# Designing a nanobody against a WYL domain-containing protein

The target, from a WYL domain-containing protein of Pseudomonadota: MQIITAIENKQLLSLTYKGLHRTVEPHAVGRSSTGNDVLRCYQITGAHTESGHDWNILTVAKIENLALTGQNFMAAQPDYKRGDKGMVTIYAEL

The starting nanobody, numbered sequentially along its chain: QVQLVESGGGSVQAGGSLRLSCAASGSYSILSAMAWFRQAPGKGREGVAVITSKGSTYDAVKGRFTISQDNAKNTLYLQMNSLKPEDTAMYYCAAVKTRSRYSNLLSEGAYDYWGQGTQVTVSS

In silico complex, binder last:
Amino acid sequence: MQIITAIENKQLLSLTYKGLHRTVEPHAVGRSSTGNDVLRCYQITGAHTESGHDWNILTVAKIENLALTGQNFMAAQPDYKRGDKGMVTIYAEL
Amino acid sequence: QVQLVESGGGSVQAGGSLRLSCAASGSYSILSAMAWFRQAPGKGREGVAVITSKGSTYDAVKGRFTISQDNAKNTLYLQMNSLKPEDTAMYYCAAVKTRSRYSNLLSEGAYDYWGQGTQVTVSS
């Protein structure tokens, strides 16, 4: 529920992924070619493993401590494109 | 995938209350709608309540049944009050990842995932 709600309402999500806390803008969620449910998101706060890599694709099953924030974002990031090529089925997108 | 397990069914006298639970395992965070259905002996399966990711709710038994969810526990609830013998049925939890162009969310065809059901029996 929470990921779909956040995409539909442009809400920031808080989550833990690979042990690192993050606040993200969810842009798209769908099923990858390998059968995993994946989240395309833009990281606003939190630790990075690589400088300059704010775009992430997260495996939904590996997300921990997922919560809706009370904060909204205004629009998709300027470089975002609908129809994510990493997804064979898109459940929701900006 | 998503597995759904209903609980909380049982026997109760008319005028009584029950609360049904549906525990979801797997990808709860990407479900776009969940619902309760019921099927009485010799009848079709009918939708009784729906909740969506947009927060919209609908119930077919206005004033007696309330659908709710606890996102922290990945659990859907049905609070059933003022029960009547006509409420006797098998109650099913249902869910879907993508809401389709199908007719409506009270139709069983809108849902891809189903629990095994929990029996509710209301005696007079």

All structures and effects on binding described here were computed predictions, not measurements.

## CDR1 and the target's N-terminus

With S29K/R99N in place, predicted binding was far weaker than for the starting nanobody, which remained the working design. In CDR1, Ser29 had hydrogen-bonded, backbone to backbone, with target Met1, Gln2 and Ile3, while Arg99 in CDR3 had formed a salt bridge with target Glu8. The variant could not be placed reliably. A long lysine may have crowded the backbone pairing, although the charge at 99 was removed too.

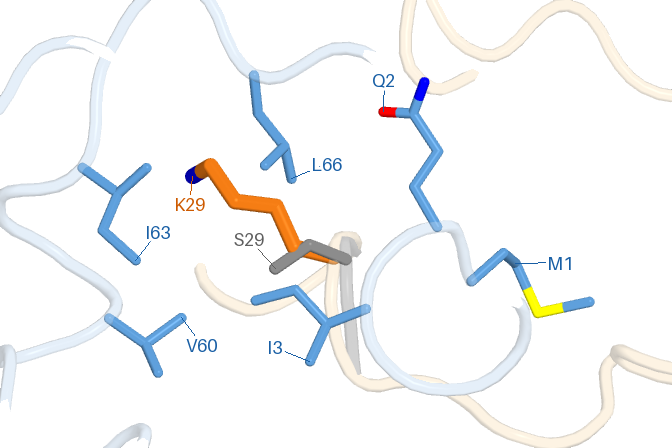
S29K, with the old side chain in gray, the new one in orange, and target residues including Met1, Gln2 and Ile3 in blue. Dashes in these pictures mark polar contacts in a single prediction; the discussion ignores those that don't recur across predictions.

The S29P/L31F variant was modelled to bind far less tightly than the working design. Binder Leu31 had lain against target Met1 and bonded to its backbone. No dependable structure emerged, but proline lacks an amide hydrogen and restricts the main chain, so it plausibly disrupted the bonding at position 29.

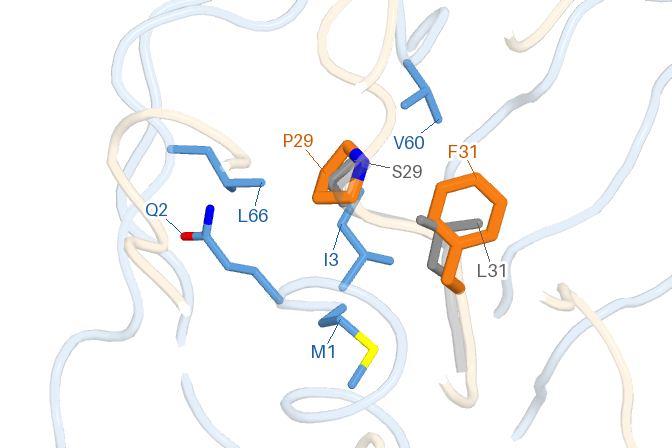
S29P/L31F near target Met1, Gln2 and Ile3.

Once Y28S/L31N was introduced, the binder was expected to hold the target far more loosely. Binder Tyr28 had made a backbone bond to target Met1 and rested against Met1 and Gln2. The new arrangement was uncertain, but smaller polar residues at 28 and 31 probably gave the methionine less nonpolar cover.

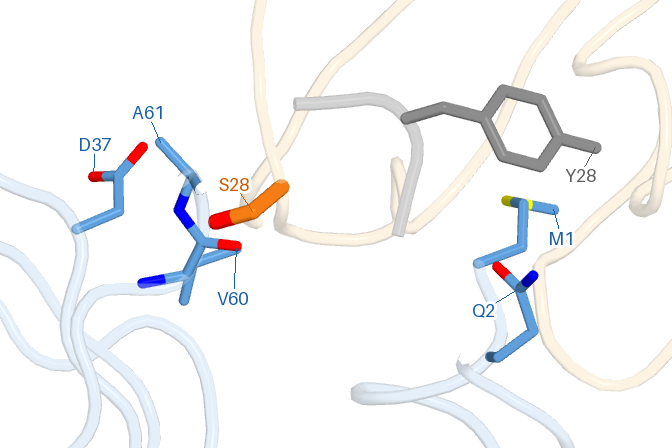
Y28S, overlaid on the earlier pose, with target Met1 and Gln2.

The S29F/S53A design was compared with the working design, and its predicted binding was far worse. In CDR2, Ser53 had touched target Ile4 and hydrogen-bonded to Glu8, with a backbone bond to Thr5. Alanine removed its hydroxyl, while phenylalanine added bulk beside the target's N-terminus. This design, lacking a settled structure, could not separate the two effects.

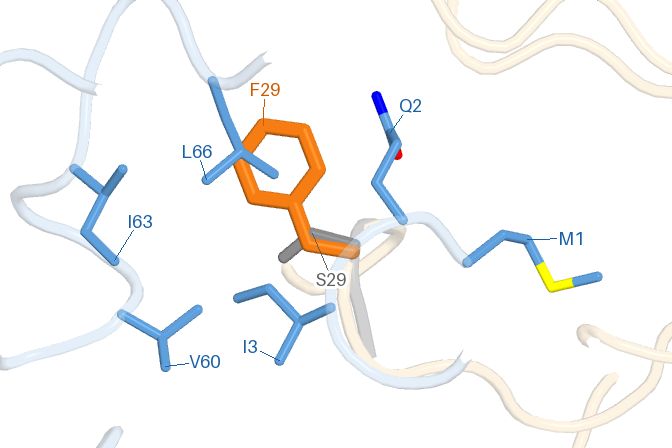
S29F beside target Met1, Ile3, Val60 and Leu66.

The model suggested that S27Y/Y28R left affinity far lower than before. Binder Ser27 had hydrogen-bonded to target Asp37. The new contacts were unresolved, but tyrosine may have carried its hydroxyl too far out, and arginine replaced the ring beside target Met1 with a flexible, charged chain.

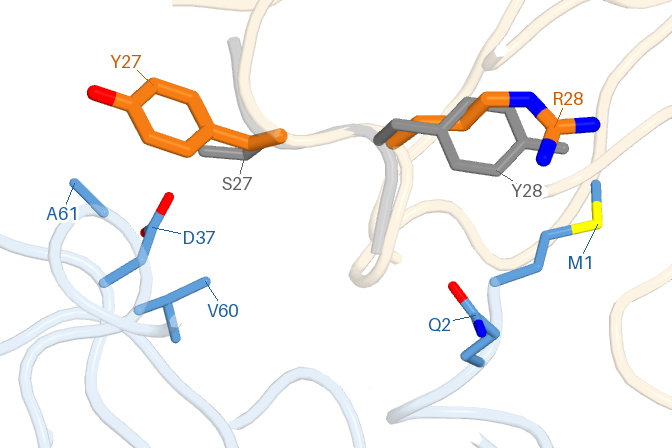
S27Y/Y28R with target Met1, Gln2 and Asp37.

## The target's strands at Asp37 and Tyr91

With K54N/K97Y, computed binding was far weaker than for the working design. In CDR3, Tyr97 kept the packing of Lys97 against target Tyr91 but lost its salt bridge to Asp37. In CDR2, Asn54 only grazed target Glu8, where Lys54 had rested, and binder Arg99 also lost its bridge to Glu8. The missing charge pairs were a likely cause.

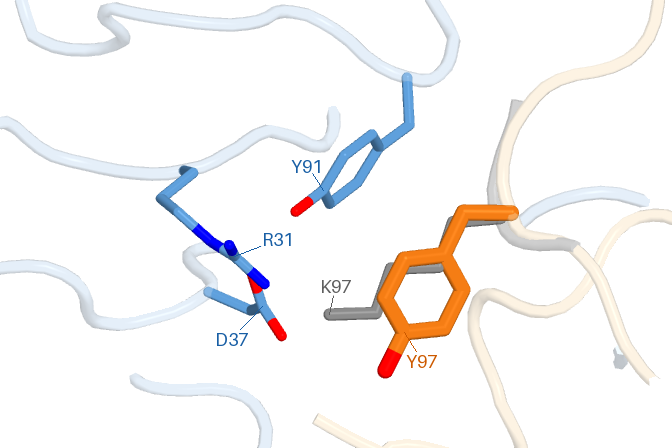
K97Y among target Arg31, Asp37 and Tyr91.

The I30V/T98K variant was predicted to bind more tightly, and it became the working design. Binder Thr98 had only brushed target Ile90 and Tyr91, whereas the longer Lys98 hydrogen-bonded to the Ile90 backbone and lay against Tyr91. Binder Val30, smaller than isoleucine, kept contact with target Val60 and Tyr91 but gave up Ile3 and Asp37. Framework Gln69 also gained contact with target Met1. Lysine's reach offered a plausible explanation, but neither mutation was tested alone.

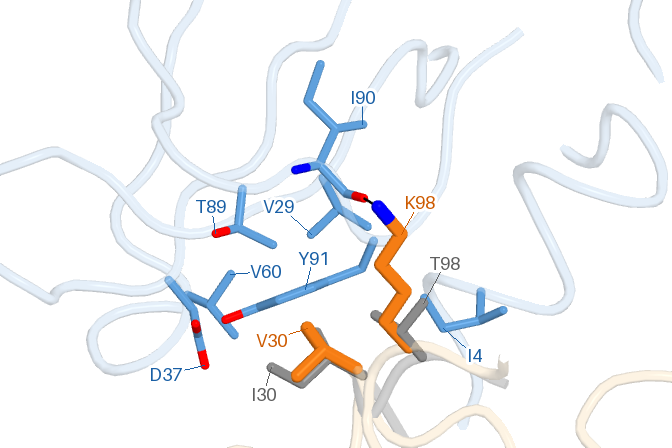
I30V/T98K with target Val60, Ile90 and Tyr91.

## CDR1 and CDR2 around the target's first helix

Once S27T/L31N was added, the binder was modelled to bind far more loosely than the new working design, with no trustworthy placement. Threonine retained a hydroxyl that might serve target Asp37, though with an extra methyl group. Asparagine again put a polar group where leucine had covered target Met1.

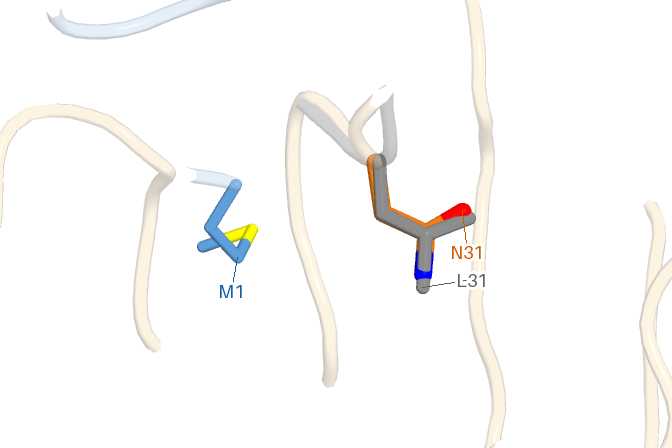
L31N, overlaid on the earlier pose, beside target Met1.

Set against the working design, V30Y/L31I was predicted to be far worse. Its geometry remained unclear. Tyrosine may have been too large for valine's place against target Val60 and Tyr91, and isoleucine, branching close to the main chain, may have disturbed the backbone bond to target Met1.

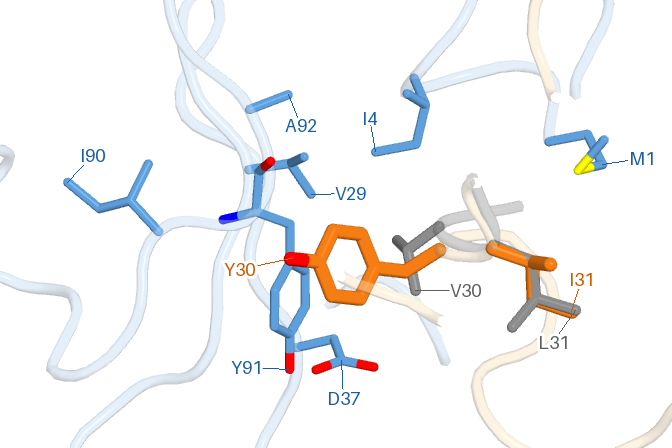
V30Y/L31I, overlaid on the earlier pose, with target Met1, Asp37 and Tyr91.

The model indicated that Y28L/K54H lowered affinity greatly. No clear complex emerged. Leucine was nonpolar but lacked the flat ring that had met target Met1 and Gln2, and a mostly neutral histidine would offer target Glu8 less attraction than lysine.

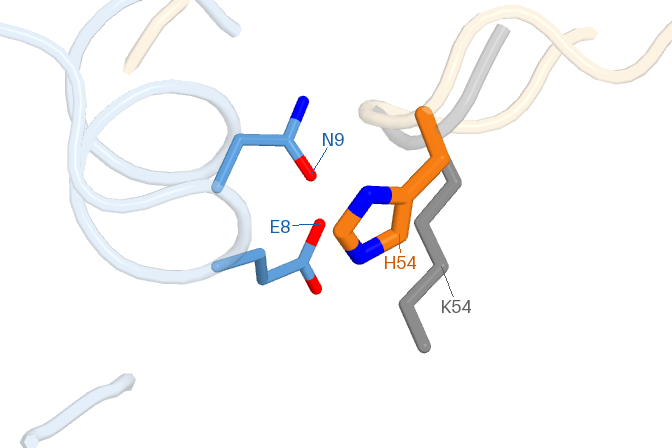
K54H, overlaid on the earlier pose, near target Glu8 and Asn9.

With T52I/K97R in place, binding was expected to be far weaker. Thr52 in CDR2 had scarcely reached target Met1, and the variant's contacts could not be established. Arginine preserved the charge facing target Asp37, so either its different shape or the larger, nonpolar residue at 52 may have been responsible.

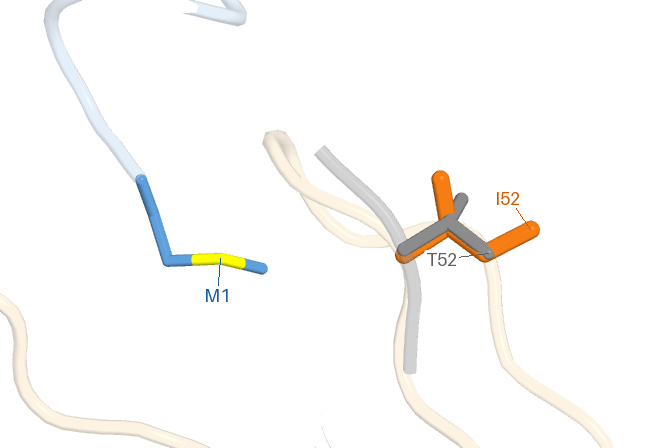
T52I, overlaid on the earlier pose, beside target Met1.

The complex with the T52M/K54Y variant was computed to be far less tight. These mutations enlarged CDR2 near target Met1 and removed a positive charge beside target Glu8. Crowding was possible, but no reliable structure was available to show it.

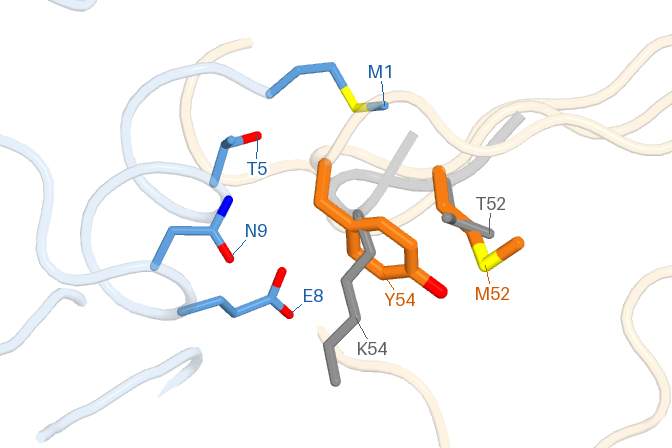
T52M/K54Y, overlaid on the earlier pose, with target Met1, Thr5 and Glu8.

Once S29F/S53N was introduced, the predicted hold on the target was far looser, and the binder's position was uncertain. Both serines had sat close against the start of the target's helix, where larger side chains probably had little room.

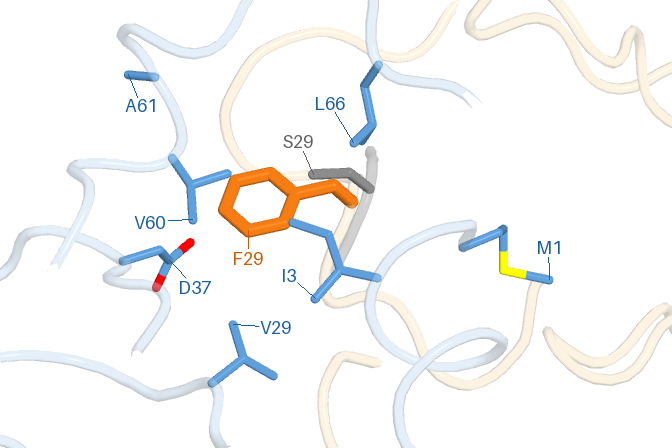
S29F, overlaid on the earlier pose, near target Met1, Ile3 and Val60.

## From the target's Ile90 to its Met1

The A33F/K98Y design was judged far worse in predicted binding than the working design. Binder Tyr98 still lay against target Tyr91 but lost lysine's hydrogen bond to the Ile90 backbone, which may have mattered. In CDR1, Ala33 had lightly touched target Met1, and the bulkier Phe33 found no lasting contact.

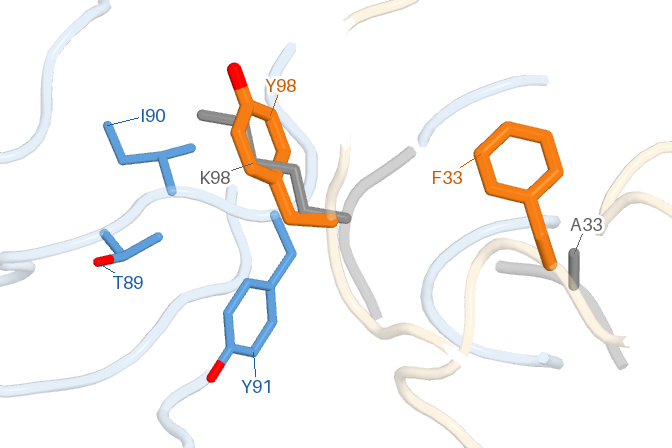
A33F/K98Y with target Thr89, Ile90 and Tyr91.

The model suggested that S27Q/S29G left affinity lower, though the drop was smaller than the earlier ones. Binder Gln27 leaned on target Asp37 and Val60 without serine's hydrogen bond. Binder Gly29 bonded to the backbone of target Met1, Ile3 and Ile4, no longer Gln2. Binder Tyr28 also lost its packing against Gln2, and binder Leu31 its bond to Met1. Flexible glycine may have let the loop slip.

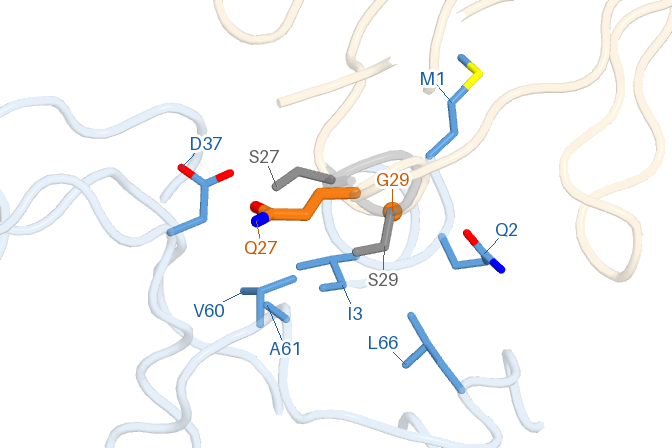
S27Q/S29G near target Met1, Ile3, Asp37 and Val60.

With S27V/S32I, modelled binding was far weaker, and no definite arrangement emerged. Valine had no hydroxyl for target Asp37. Binder Ser32 had only skimmed target Met1 and Ile4, and isoleucine may not have fitted there.

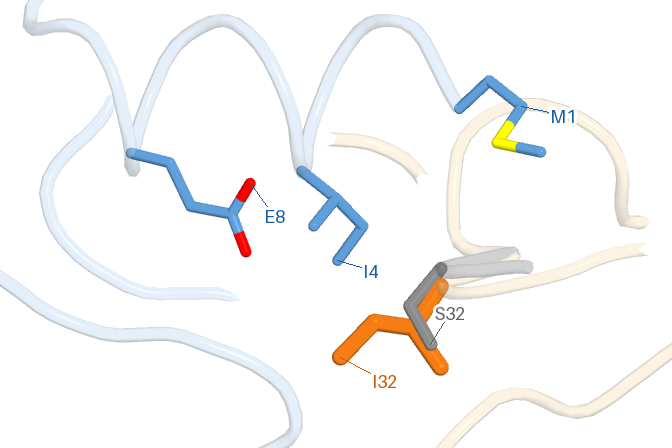
S32I with target Met1, Ile4 and Glu8.

The Y28W/S53A variant was predicted to bind more tightly, and it became the working design. Binder Trp28 kept the backbone bond and packing with target Met1 and now hydrogen-bonded to Gln2. An indole offers both a broad face and a hydrogen-bond donor, which may have suited this spot. Binder Ala53 lost the bond to target Glu8 but retained the contacts with Ile4 and Thr5. Binder Met34 came against target Met1 as binder Leu31 let go of it. Neither mutation could be credited alone, but the tolerance of alanine pointed to S29F as the problem in S29F/S53A.

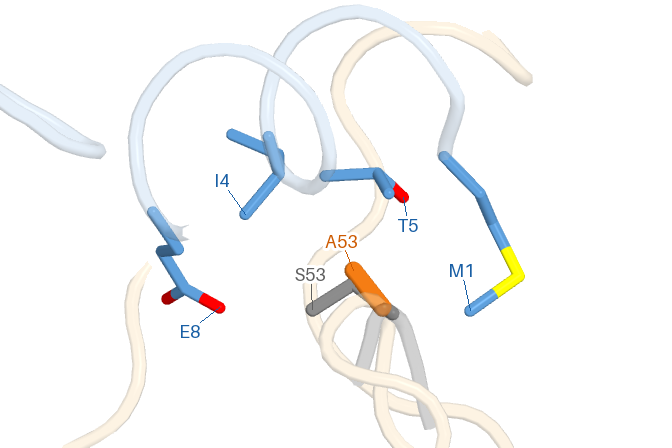
S53A beside target Met1, Ile4, Thr5 and Glu8.

Once A53L/K97R was added, the binder was expected to bind far more loosely, and it could not be positioned with confidence. Leucine may have overfilled the space by target Ile4 and Thr5. Arginine had again replaced the lysine paired with target Asp37, so it also remained suspect.

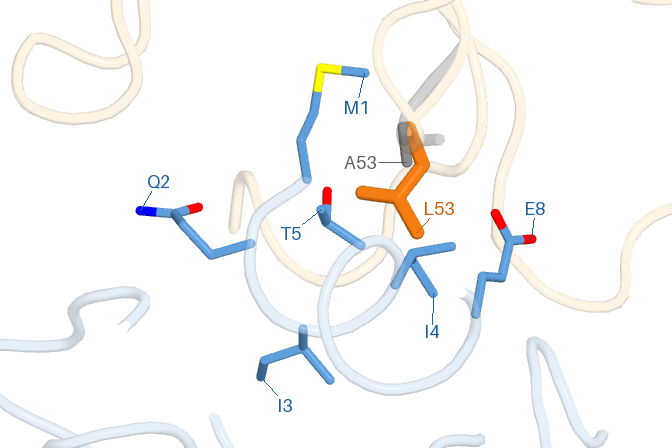
A53L, overlaid on the earlier pose, near target Ile4, Thr5 and Glu8.

## CDR3 at the edge of the interface

The R99V/S103G design was compared with the working design, and its predicted binding was better, so both mutations were kept. Binder Arg99 had by then lost its salt bridge to target Glu8, and neither position touched the target consistently before or after mutation. The contacts did not explain the gain.

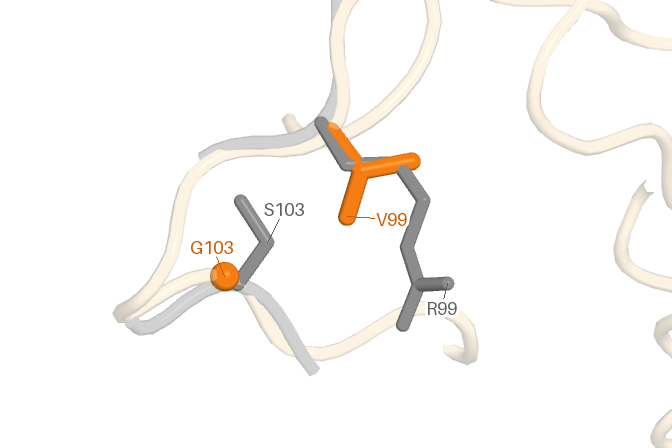
R99V/S103G, with no target residue close enough to be drawn.

## The whole interface

The best design carried Y28W/I30V/S53A/T98K/R99V/S103G. It was predicted to bind far better than the starting nanobody, with a confidently modelled interface.

Its sequence: QVQLVESGGGSVQAGGSLRLSCAASGSWSVLSAMAWFRQAPGKGREGVAVITAKGSTYDAVKGRFTISQDNAKNTLYLQMNSLKPEDTAMYYCAAVKKVSRYGNLLSEGAYDYWGQGTQVTVSS

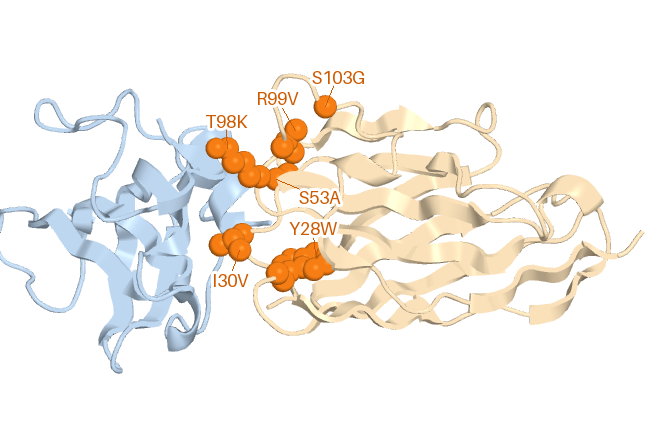
The final complex, with the target in pale blue, the binder in pale orange and the side chains changed from the start as orange spheres.

The predictions favored a binder that paired its CDR1 backbone with the target's N-terminus, using a large aromatic residue at 28 and a small serine at 29. Binder Trp28, Met34, Ala53 and Gln69 surrounded target Met1, while framework Asn71 met target Gln2. Against target Ile4 and Thr5, they favored a small residue at 53, and contact with target Glu8 appeared dispensable.

Along the target's strands, they favored binder Ser27 and Lys97 as hydrogen-bond and charge partners for Asp37, a compact nonpolar residue at 30 against Val60 and Tyr91, and a lysine at 98 reaching the Ile90 backbone.

They disfavored designs with bulk at binder positions 29, 52 or 53, proline or glycine at 29, tyrosine at 30, no ring at 28, or replacements for Ser27, Leu31, Lys54 or Lys97. Because the mutations came in pairs, each of these single-position preferences remained an inference.